The starting design is a 70-residue minibinder that lays two helices and the loop after them across a largely β-stranded surface. That surface belongs to the target, an AraC family ligand binding domain-containing protein from Erwiniaceae.

Target sequence: MSLESAEWFSRNGIECSRVRARNSGFPKHLHDEYVISANLTGVEEIWLAGKTAYVKSGQVTLYNPGTIQASRFDTQAVEFISVHIPQALLNKSNFC

Starting design: SEEARRLVAELYRAATRVFREFVERERERLSPELRELLERFLRILERNGGRVFADPPENEDQAAIFESLQ

Predicted starting complex, target first:
Amino acid sequence: MSLESAEWFSRNGIECSRVRARNSGFPKHLHDEYVISANLTGVEEIWLAGKTAYVKSGQVTLYNPGTIQASRFDTQAVEFISVHIPQALLNKSNFC
Amino acid sequence: SEEARRLVAELYRAATRVFREFVERERERLSPELRELLERFLRILERNGGRVFADPPENEDQAAIFESLQ
Repeated sequence: MSLESAEWFSRNGIECSRVRARNSGFPKHLHDEYVISANLTGVEEIWLAGKTAYVKSGQVTLYNPGTIQASRFDTQAVEFISVHIPQALLNKSNFC
Repeated sequence: SEEARRLVAELYRAATRVFREFVERERERLSPELRELLERFLRILERNGGRVFADPPENEDQAAIFESLQ
């Protein structure tokens, strides 16, 4: 079981990380930010709003603030980049 | 539904725009390695054109829950 290092950069509320993981997972949780993630390698099993999906390399996941989410990483290593964006930045930047 | 899909696409475009502006603005503070990673991230976002796994409000119940958490 392993969750490998995340590269971390944060300014003005925007937070960027790189995650590598296997044989692990994130339990159910939520954020008060928008989260957008891009899968680089491997497959992430996600639970999102009562649904299970498998996110493959090159695919993107977008979480609204307050959405309960969970993830599982099987034996194949997964690598993804996540960016957290404060609600104020999107609401004020013409969400439409 | 069509409305939910439209809302996700709009959110996706807005988030991509906000993040691109952020990367440009913070360029001098990013290490070359991190800049390359974030630019790769942006390319993936732009290539997907809004085809994402998302939790759009697919019904009014989900939208109400989402808004109540604000």

All structures here are computed, as is every verdict on whether binding rises, falls or holds; nothing is measured.

On the binder's first helix, Leu11 lies against target Tyr34, Leu62 and Phe95, Phe19 and Phe22 meet the area around target Ile14, and Glu26 forms a salt bridge with target Arg11. The second helix sets Phe41 on the strands carrying target Ile36 and Val83. In the loop, binder Phe53 makes backbone hydrogen bonds with target Val60 and Leu62. Each step swaps residues in the incumbent, the best binder so far, and is compared with it.

The first step is Ile44→Asp, at a second-helix position resting on target Ala38 and Gly58. The variant is predicted to bind far more weakly and is dropped. It cannot be placed reliably on the target, so its contacts are unknown. A likely cause is the cost of stripping water from a carboxylate where a nonpolar side chain used to sit.

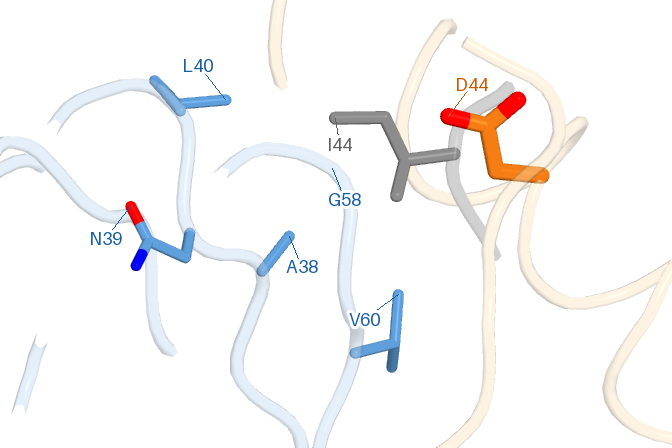
Ile44→Asp beside target Ala38, Gly58 and Val60, with the old side chain gray, the new one orange and target residues blue. In every panel, a dashed line is a polar contact in that particular model; the discussion ignores those that don't recur across predictions.

Leu37→Arg changes another residue of that helix, one that leans on target Arg18. Predicted binding is greatly reduced, and the starting design stays. Again no trustworthy arrangement emerges, though bringing a positive charge up to a target arginine could well cause repulsion.

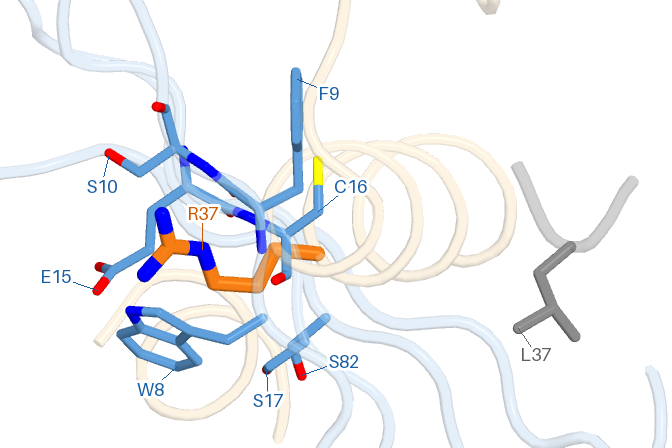
Leu37→Arg, with the variant overlaid on the earlier pose, near target Phe9, Cys16 and Ser17.

Phe66→Pro alters a loop residue that has no consistent partner on the target. The modelled interface improves, and this variant becomes the incumbent. The proline lies against target Trp47. Proline rings pair well with aromatic faces, and the restricted backbone may also steady the loop.

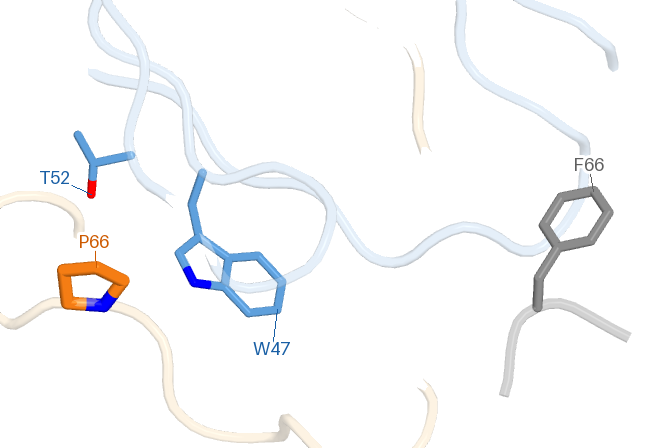
Phe66→Pro, with the old binder overlaid on the new pose, near target Trp47 and Thr52.

In the first helix, Ala15→Leu enlarges a side chain that touches target Leu90. This design is predicted to bind more tightly, and the swap is kept alongside Pro66. The leucine reaches target Tyr34, Leu62 and Ile85 as well as Leu90, although binder Val18 loses its contact with target Leu90. The gain probably comes from filling space that a methyl group leaves empty.

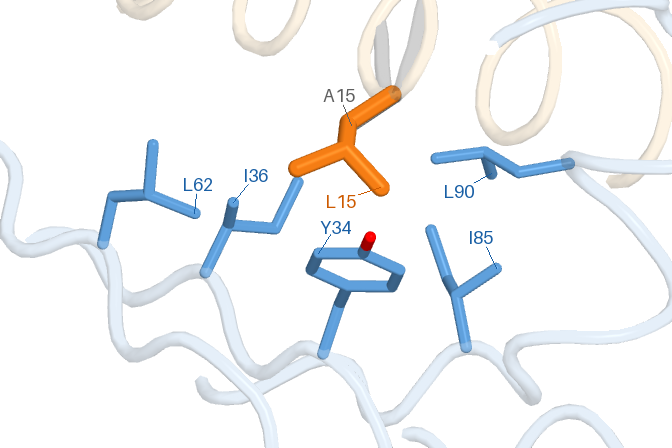
Ala15→Leu among target Tyr34, Leu62, Ile85 and Leu90.

Phe53→His replaces the loop ring that lies on target Ala53, Val55, Gln59 and Thr61. Predicted binding is essentially unchanged, so phenylalanine stays. Histidine keeps the backbone hydrogen bonds and the contacts with target Val55 and Thr61, leaves target Ala53, and hydrogen-bonds to target Gln59. The backbone pairing may matter more than the identity of the ring.

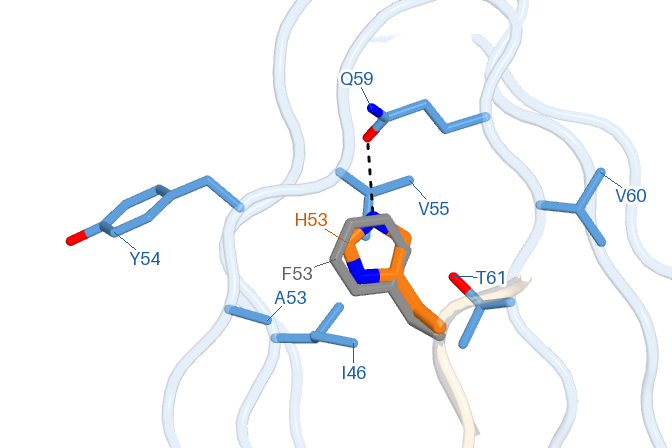
Phe53→His near target Val55, Gln59, Val60 and Thr61.

Phe22→Leu + Leu45→Ile alters both helices. In the incumbent, Phe22 spans target Phe9, Arg11, Ile14 and Cys16, while Leu45 meets target Ile36 and Val60. The modelled interface deteriorates sharply, and the pair is discarded. Leu22 no longer reaches target Phe9 or Cys16, Ile45 loses target Ile36, and binder Glu26 gives up a hydrogen bond to target Asn12. Thinner packing is a plausible cause, but the loss cannot be assigned to either swap alone.

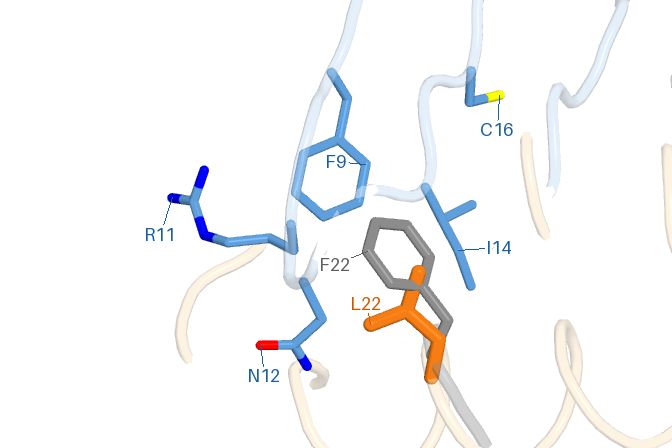
Phe22→Leu against target Phe9, Arg11, Ile14 and Cys16.

Asp55→Glu lengthens a loop residue that touches target Leu48 and hydrogen-bonds to target Asn64 and Thr67. The variant is predicted to bind about as tightly as the incumbent and is not adopted. Glutamate still bonds to target Thr67 and, through its backbone, to target Asn64, and it extends to target Ala49. The site seems able to accommodate the extra methylene.

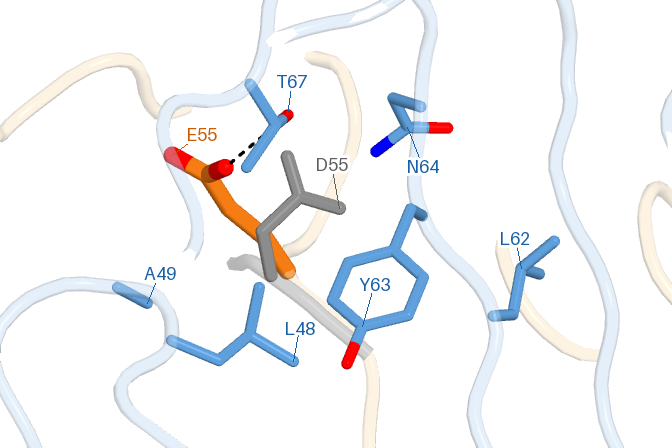
Asp55→Glu beside target Leu48, Ala49, Asn64 and Thr67.

Glu60→Asp shortens a loop residue with no lasting target contact. Predicted binding holds level, and the incumbent stands. The aspartate also finds no steady partner, which probably explains the indifference, and small contact gains at binder Asp55 bring no evident benefit.

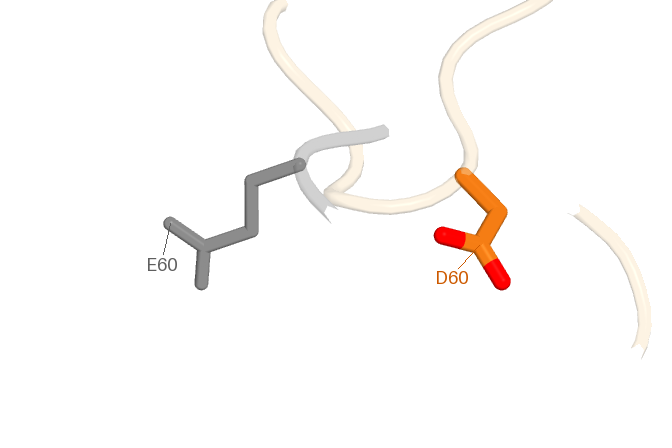
Glu60→Asp, with the old binder overlaid on the new pose and no target residue near enough to draw.

Asn48→Thr, just past the second helix, removes an amide that hydrogen-bonds to the backbone of target Gly58. The modelled interface is about as good as before, and the swap is set aside. Threonine rests on target Val60 instead, while binder Ile65 and Pro66 settle against target Trp47, so the proline's contact evidently comes and goes between models. New packing may offset the lost bond.

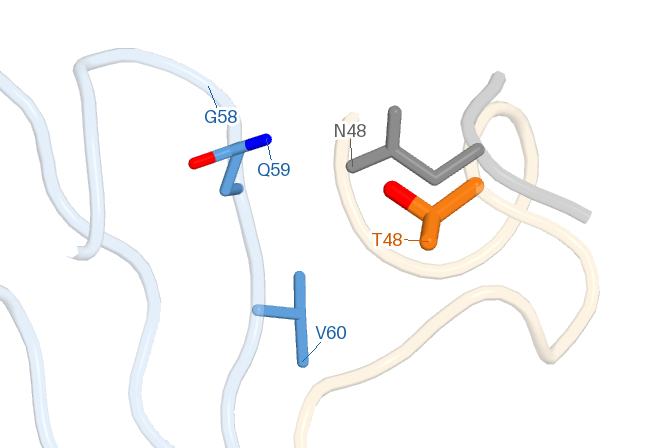
Asn48→Thr next to target Gly58, Gln59 and Val60.

Glu10→Leu + Leu15→His pairs a position that only grazes target Phe95 with one lodged among target Tyr34, Leu62, Ile85 and Leu90. Together the swaps are predicted to diminish binding severely, and neither is kept. There is no dependable model of the complex. A rigid, polar imidazole may fit that hydrophobic hollow poorly, but a contribution from Leu10 cannot be excluded.

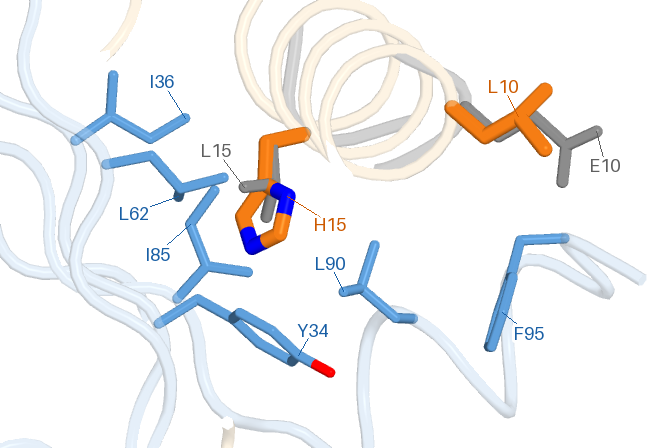
Glu10→Leu + Leu15→His with target Tyr34, Leu62, Ile85, Leu90 and Phe95.

In Phe41→Met + Asp55→Thr, the outgoing ring covers target Ile36, Ser37, Ala38, Ile81 and Val83, and the aspartate bonds to target Asn64 and Thr67. Predicted binding is much the same, leaving the incumbent in place. Methionine covers the same residues as the ring, and threonine hydrogen-bonds to the same partners as the aspartate. Each appears to be an adequate substitute, though opposing effects could be cancelling.

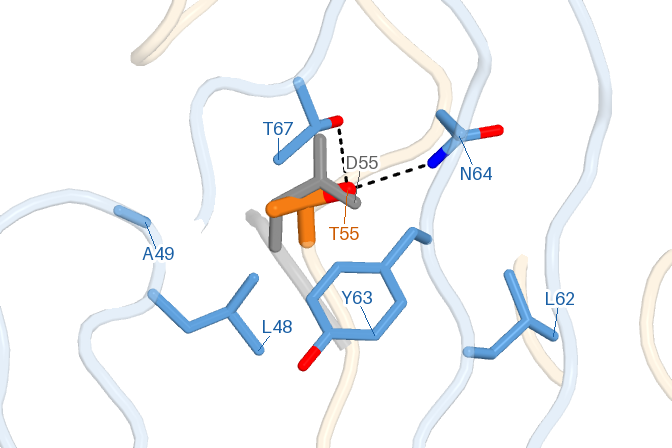
Asp55→Thr near target Leu48, Asn64 and Thr67.

Leu37→Phe + Gln70→Met replaces a leucine now lying on target Arg18 and Ile81, along with the C-terminal residue, which just brushes target Thr52. This variant is predicted to bind more weakly and is dropped. Phe37 has the same neighbours as the leucine, and Met70 has no stable contact. The contacts do not explain the decline or show which swap causes it.

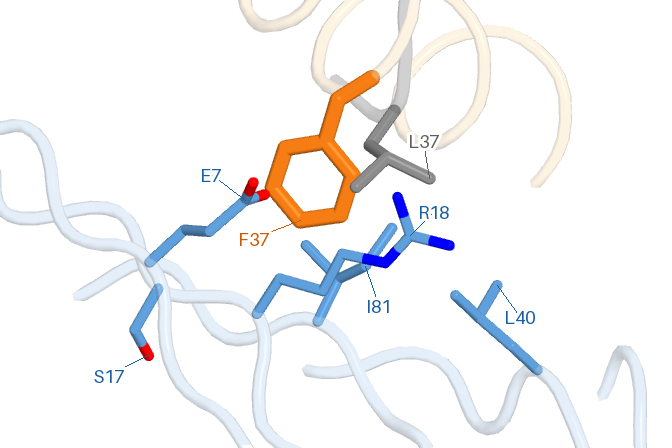
Leu37→Phe beside target Arg18, Leu40 and Ile81.

Leu15→Asn puts an amide in the hollow lined by target Tyr34, Leu62, Ile85 and Leu90. Predicted binding is about unchanged, and leucine is retained. Asparagine exchanges target Leu62 for target Ile36 and keeps the other neighbours. Since it is close to leucine in shape, the advantage over alanine may owe more to size and fit than to hydrophobicity.

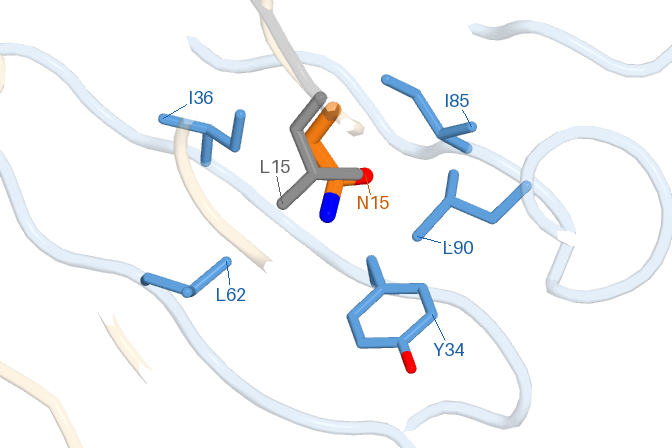
Leu15→Asn among target Tyr34, Ile36, Leu62, Ile85 and Leu90.

Arg29→Gln + Phe41→Gln removes a first-helix positive charge close to target Arg11, together with the ring over target Ile36 and Val83. The modelled interface deteriorates greatly, so both swaps are abandoned. Gln29 touches target Phe9, while Gln41 hydrogen-bonds to the backbone of target Ile36 and reaches target Val60 but loses target Ser37 and Val83. An amide on this mostly nonpolar patch may cost more than any relief of charge repulsion returns, although neither swap is tested alone.

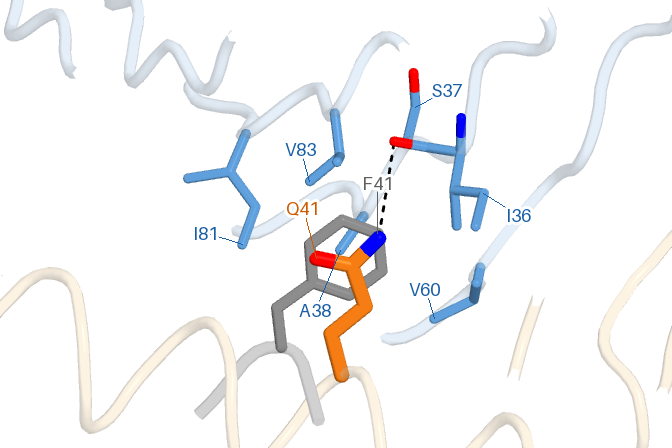
Phe41→Gln over target Ile36, Ala38, Val60, Ile81 and Val83.

Phe53→Leu takes away the aromatic ring that meets target Ala53, Val55, Gln59 and Thr61. The swap is predicted neither to boost nor to diminish binding appreciably, and it is not carried forward. Leucine holds on to target Val55 and Thr61 and preserves the backbone bonds to target Val60 and Leu62. Histidine does likewise, suggesting that these are the contacts that count.

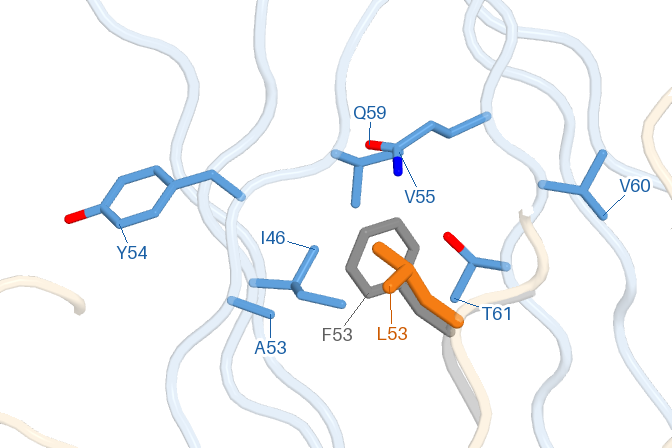
Phe53→Leu near target Ala53, Val55, Val60 and Thr61.

Tyr12→Leu + Phe41→Met changes a first-helix tyrosine that by now only skims target Val60, and the ring on target Ile36, Ser37, Ala38, Ile81 and Val83. Predicted binding is improved, and the variant becomes the incumbent. Met41 keeps all of the ring's partners, and Leu12 lightly touches target Ile36 and Val60. Elsewhere, binder Pro66 regains target Trp47, while Glu26 loses its bond to target Asn12 and Leu34 leaves target Phe9. These contacts offer no clear explanation, and the gain can be credited only to the pair.

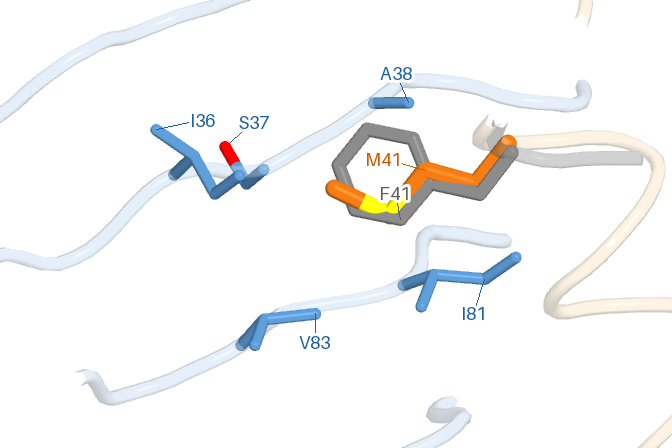
Phe41→Met over target Ile36, Ser37, Ala38, Ile81 and Val83.

The best design overall thus carries Tyr12→Leu + Ala15→Leu + Phe41→Met + Phe66→Pro. It is predicted to bind far more tightly than the starting design, and its interface is modelled with confidence.

Final design: SEEARRLVAELLRALTRVFREFVERERERLSPELRELLERMLRILERNGGRVFADPPENEDQAAIPESLQ

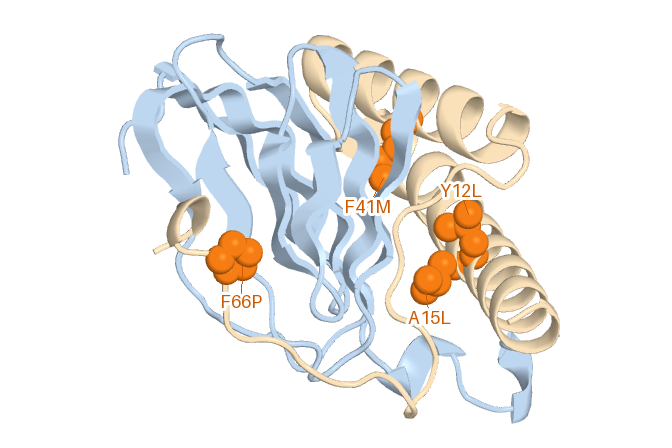
The whole final complex, with the target pale blue, the binder pale orange and the side chains that differ from the start as orange spheres.

For this target, the predictions favor a mostly nonpolar two-helix face with well-fitted side chains. On the binder's first helix, Leu11 and a medium-sized residue at position 15, leucine or asparagine, cover the region around target Tyr34. Phe22 spreads over target Phe9, Arg11, Ile14 and Cys16, next to the salt bridge made by binder Glu26. On the second helix, position 41 suits phenylalanine or methionine, with the best result coming from methionine accompanied by Leu12, and the aliphatic Leu37, Ile44 and Leu45 are worth keeping.

In the binder's loop, the models favor backbone pairing at position 53, where phenylalanine, histidine and leucine all serve. Position 55 accepts aspartate, glutamate or, alongside Met41, threonine, each hydrogen-bonding to target Thr67. Proline is preferred to phenylalanine at position 66, by target Trp47.

The clearest things to avoid are aspartate at binder position 44 and arginine at 37. Leu22 with Ile45, Leu10 with His15, and Gln29 with Gln41 are also predicted to weaken binding greatly, and Phe37 with Met70 less severely, but those warnings apply to the pairs, since the individual swaps remain untested.